# Nanobody swaps against DNA topoisomerase IV

The target is DNA topoisomerase IV from Gilvibacter: MPYQTQISKLFFGLLAFAAISCKEQPKTCESFHQGIFEINRPADDYAVRIERKDSLQIETNLNTGVVTKAIVRWDNICNYQLEYIESTSEHAVNLIGKVLIVRIVSISGDSYTYEAVLRGTQTVTKGVITAVD

The starting nanobody, numbered sequentially along its chain: EVQLVESGGGLVQPGGSLRLSCAASGFTFSEYDMSWVRQAPGKGLEWVATIYAVIPIVDYVDSVKGRFTISRDNAKKSLYLQMNSLRAEDTAVYYCAKQDSSSNGYSSRGQGTLVTVSS

All structures and binding outcomes here are computed predictions; none comes from an assay.

## I57Y

Problem: Does I57Y leave the nanobody binding better or worse than the starting design?

Solution: Neither; predicted binding is about equal, so the start remains the incumbent, the best design so far. In CDR2, isoleucine rests against target L100, L118 and T125. Tyrosine leaves L100, reaches target V117, and hydrogen-bonds to T121 and the T123 backbone. The gains may simply offset the lost hydrophobic contact.

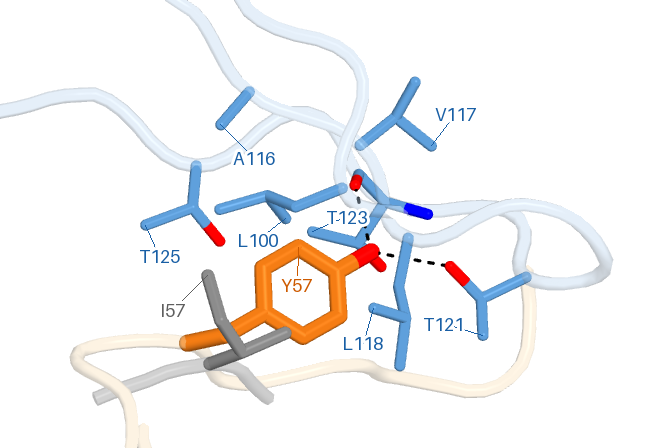
I57Y near target L100, L118, T121 and T123, with the old side chain gray, the new one orange and target residues blue. These views use one predicted model apiece and draw its polar contacts as dashes; the text goes by what most predictions agree on, which may be fewer bonds.

## V54M

Problem: Is the V54M variant worse at binding than the incumbent?

Solution: No, it is predicted to be better and becomes the incumbent. This CDR2 position keeps target L95 and trades T68 for V66 and A92. The longer, flexible methionine probably fits that hydrophobic patch better than branched valine. Binder E31 also switches its hydrogen bond from target H91 to S89.

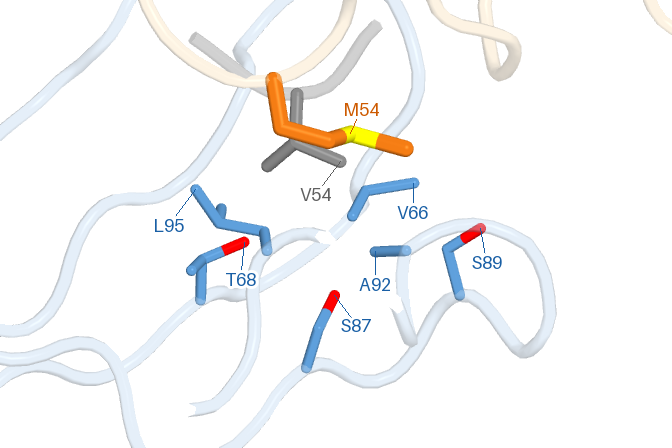
V54M beside target V66, T68, A92 and L95.

## P56L

Problem: Would P56L make the binder better?

Solution: Probably not; predicted binding is worse, and proline stays. Leucine keeps this CDR2 position's contact with target Y46 and adds R41 and D44, but binder V58 and D59 each lose a hydrogen bond, to target T125 and T123 respectively. Proline's rigid ring may help align the residues that follow it.

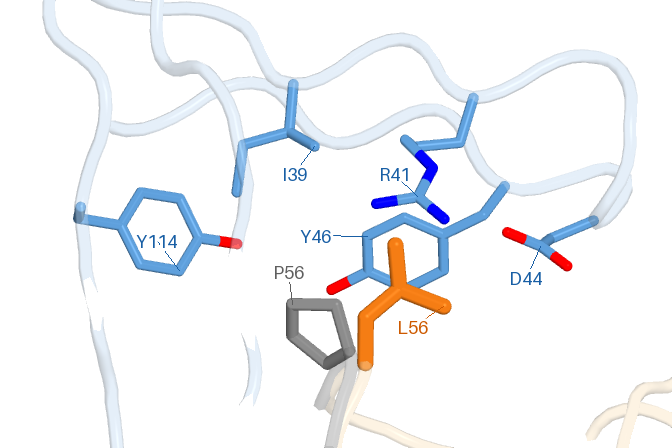
P56L beside target R41, D44 and Y46.

## I55L

Problem: Does I55L hurt or help binding to the target?

Solution: Neither, by prediction, so the incumbent stands. Both isomers nestle against target Y84, L95 and L118, although neighboring contacts shift. This CDR2 site appears to accept either hydrophobic shape.

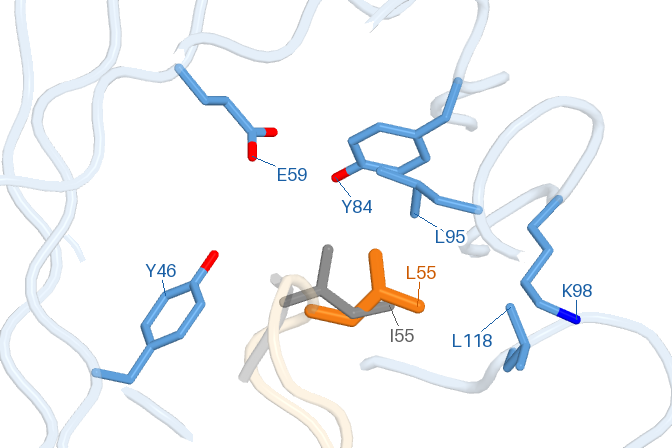
I55L among target Y84, L95 and L118.

## D100E

Problem: Would D100E be a step backward for this binder?

Solution: No, the prediction is more like standing still, and the swap is set aside. In CDR3, aspartate's backbone hydrogen-bonds to target N94, whereas glutamate only grazes that residue. The bond seems to matter little.

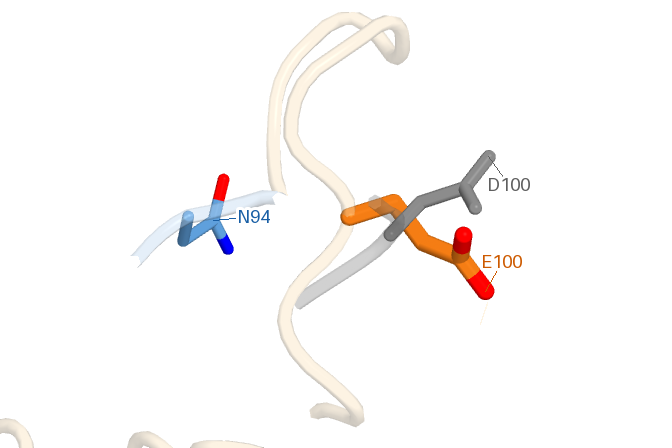
D100E next to target N94.

## Y52R/I57L

Problem: What does Y52R/I57L do to binding?

Solution: It greatly weakens predicted binding, and neither CDR2 swap is kept. Tyrosine lies against target L118, which arginine hardly reaches. Leucine at 57 keeps target L100 and exchanges A116 for L118 and T125, while binder D59 loses its hydrogen bond to the target T123 backbone. Replacing an aromatic ring with a charge beside a leucine is a plausible cause, but the two swaps cannot be separated.

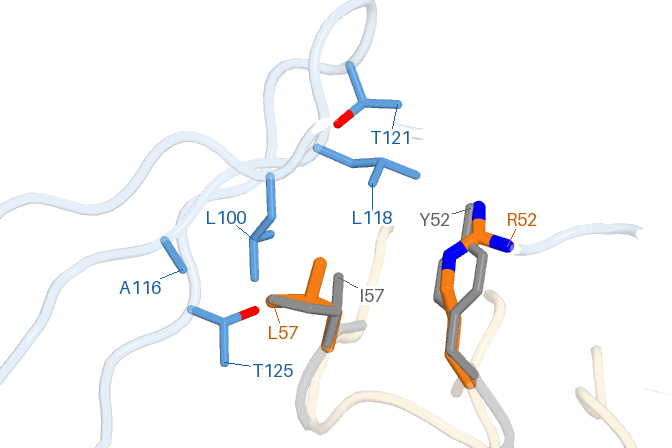
Y52R/I57L near target L100, A116, L118 and T125.

## Y32F/S103G

Problem: Is binding better or worse with Y32F/S103G?

Solution: Better, as computed, and both swaps join the incumbent. In CDR1, phenylalanine stays against target H91 but gives up tyrosine's hydrogen bond to it. In CDR3, serine has no stable target contact, whereas glycine's backbone hydrogen-bonds to target N94. Glycine's flexibility may allow that approach, though either swap could be responsible for the gain.

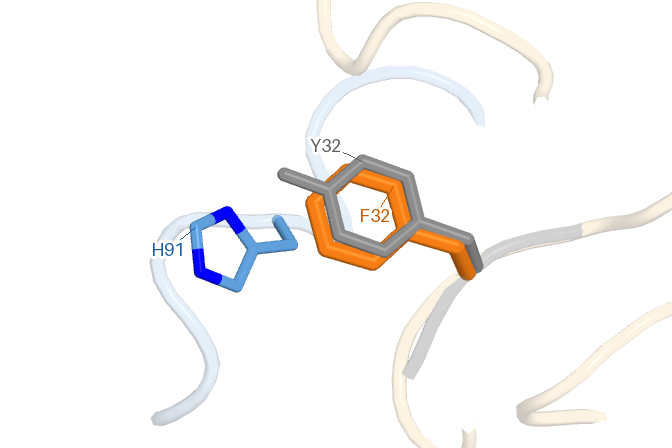
Y32F next to target H91.

## P56F/S102Q

Problem: Does the P56F/S102Q variant bind less well than the incumbent?

Solution: Yes, it is predicted to be worse and is dropped. Phenylalanine adds target R41, D44 and T125 to proline's contact with Y46, but binder I51, I55 and I57 lose target D44, L118 and A116 respectively. In CDR3, position 102 merely goes from brushing target N94 to brushing V93. As with P56L, removing proline may unsettle CDR2, although glutamine could contribute.

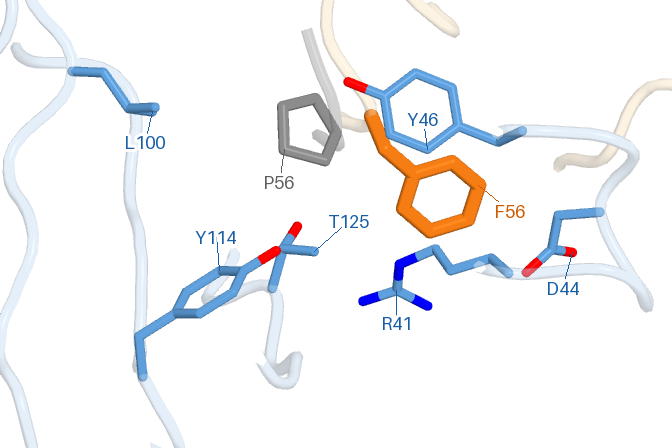
P56F among target R41, D44, Y46 and T125.

## M54V

Problem: Would M54V improve the binder?

Solution: Probably not; modelled binding is far worse, so the incumbent keeps methionine. Valine returns to target T68 and L95, abandoning V66 and A92. Binder E31 loses its hydrogen bond to target S89, and binder I51 and I55 each lose a contact. This reversal supports the idea that reaching the hydrophobic patch matters.

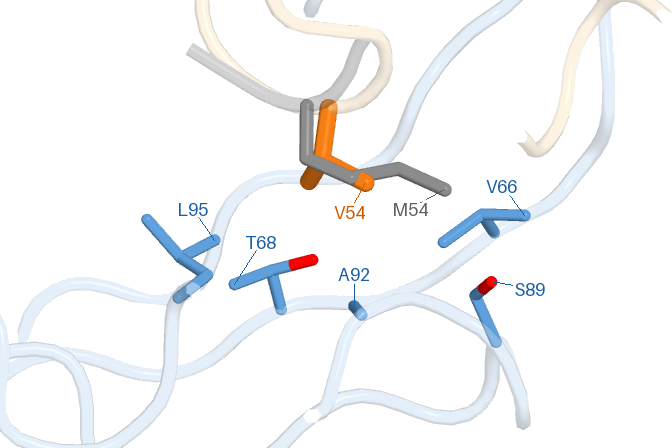
M54V beside target V66, T68, A92 and L95.

## D59Y

Problem: Does D59Y help binding or hurt it?

Solution: It hurts predicted binding, and aspartate stays. This CDR2 aspartate hydrogen-bonds to both the side chain and backbone of target T123. Tyrosine still touches T121 and T123 and adds target L118, but makes neither bond. A small hydrogen-bond acceptor seems to suit this threonine-lined spot better than a bulky ring.

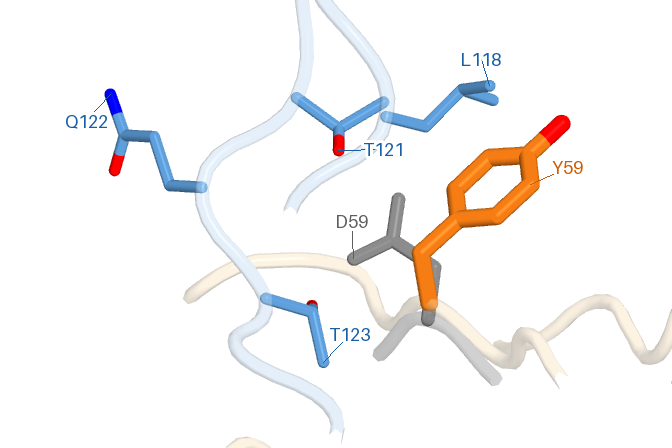
D59Y near target L118, T121 and T123.

## M54F/I57V

Problem: Would M54F/I57V set the binder back?

Solution: No, it is a predicted step forward and becomes the incumbent. Phenylalanine retains target V66, A92 and L95 and extends to S89 and H91. Valine at 57 keeps target L100 and trades A116 for T125. The binder's framework also engages: S71 meets target A43, while R72 touches target D44 and forms a backbone hydrogen bond with A43. The broad ring may cover its patch more fully, but this variant does not isolate its effect.

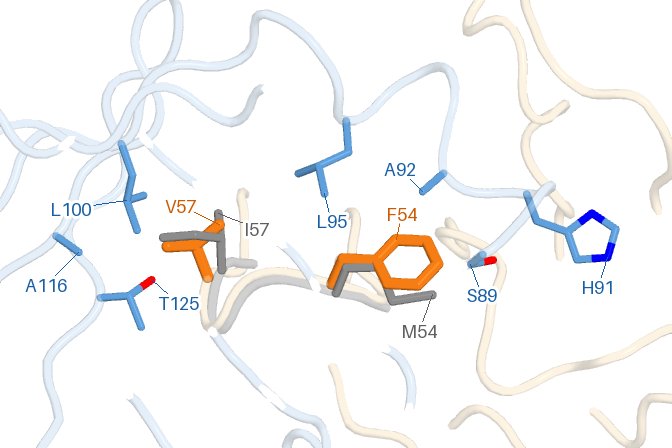
M54F/I57V with target S89, H91, A92, L95, L100 and T125.

## F32W/Y52N

Problem: How does F32W/Y52N affect binding?

Solution: It weakens computed binding, so the incumbent stands. Tryptophan lies against target H91 as phenylalanine does, but asparagine only skims target K98 and L118, giving up tyrosine's firmer contact with L118. Binder D33 gains a salt bridge to target K98, while binder S71 loses target A43. Losing the ring at 52 again looks costly, though tryptophan may share the blame.

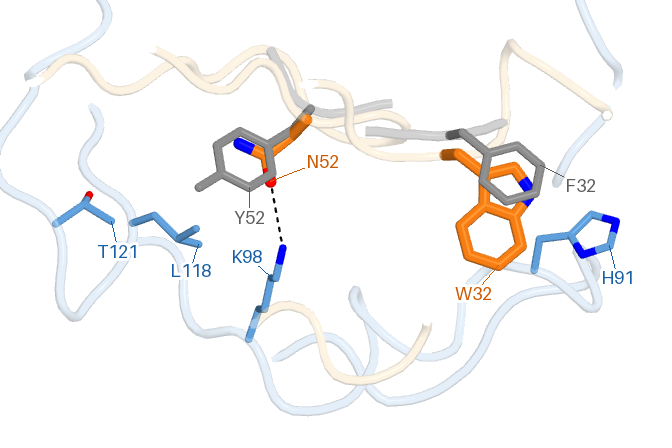
F32W/Y52N near target H91, K98 and L118.

## F54G/G103R

Problem: Does F54G/G103R bind better or worse than the incumbent?

Solution: Worse, by prediction, and neither swap is kept. Glycine gives up all of phenylalanine's packing and makes only faint contact with target Y46 and E59. At 103, glycine by now just grazes target N94, and arginine finds no lasting partner. The salt bridge from binder D33 to target K98 reappears, but the uncovered hydrophobic patch probably outweighs it, with arginine's share unknown.

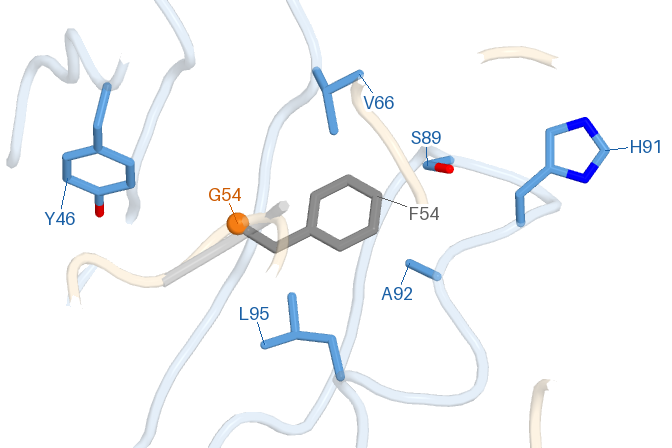
F54G among target Y46, V66, H91, A92 and L95.

## F54V

Problem: Is the F54V variant a weaker binder than the incumbent?

Solution: Yes, it is predicted to be far weaker, so phenylalanine stays. Valine again settles on target T68 and L95, losing V66, S89, H91 and A92. As with M54V, binder E31, I51 and I55 each lose an interaction, suggesting that position 54 helps seat the wider interface. The contacts do not explain why this costs more than F54G/G103R.

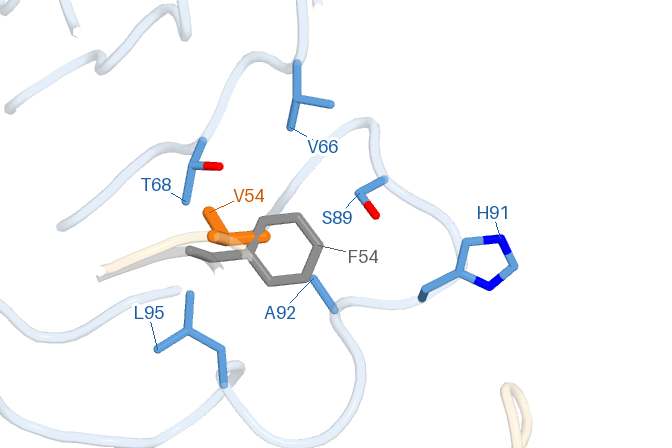
F54V beside target V66, T68, S89, H91, A92 and L95.

## P56R/V57I

Problem: Would P56R/V57I make a better binder?

Solution: Probably not; binding is expected to be worse, and the incumbent stands. Arginine touches target Y46 just as proline does, with no salt bridge to nearby target D44 or D45. Isoleucine adds target A116 to L100 and T125, but binder I51, I55 and K65 lose packing against target D44, L118 and T123 respectively. Since earlier incumbents carry isoleucine at 57, losing proline is the likelier cause.

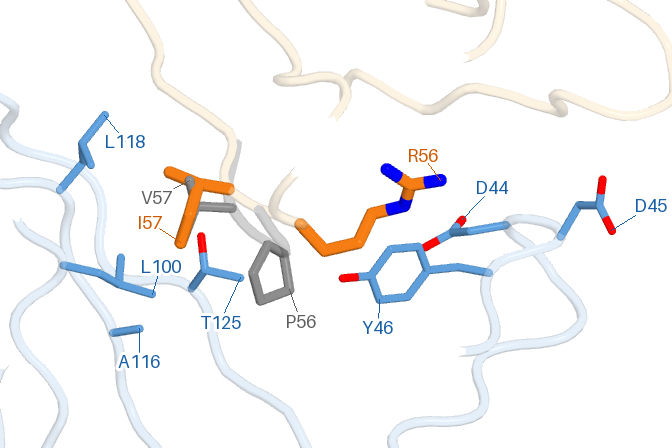
P56R/V57I near target D44, D45, Y46, L100, A116 and T125.

## V54F/I57V/Y32F/S103G

The best design overall comes from the M54F/I57V variant and is predicted to bind far better than the start, with a confidently modelled interface.

Its sequence: EVQLVESGGGLVQPGGSLRLSCAASGFTFSEFDMSWVRQAPGKGLEWVATIYAFIPVVDYVDSVKGRFTISRDNAKKSLYLQMNSLRAEDTAVYYCAKQDSSGNGYSSRGQGTLVTVSS

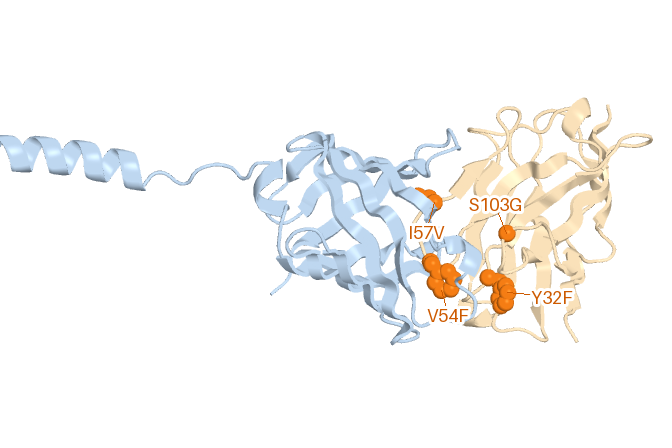
The final complex, with the target pale blue, the binder pale orange and side chains that differ from the start as orange spheres.

## What this target wants

The predictions favor an interface carried by CDR2. The clearest preference is a large hydrophobic side chain at binder position 54, methionine or phenylalanine, reaching target V66, A92 and L95. Isoleucine or leucine suits 55, against target Y84 and L118, while 57 appears to tolerate valine, isoleucine or tyrosine. Proline is favored at 56, and aspartate at 59 for hydrogen bonding to target T123. Tyrosine at 52 looks worth keeping, though that evidence comes only from paired swaps.

Around this core, binder E31 and F32 meet target S89 and H91, the CDR3 backbone meets target N94, and the framework meets target A43 to D45. Binder F32 and G103 are favored as a pair.

The predictions argue against valine or glycine at 54, arginine or asparagine at 52, and bulky replacements for binder P56 or D59. Extra contacts at one position offer little when neighboring residues lose theirs.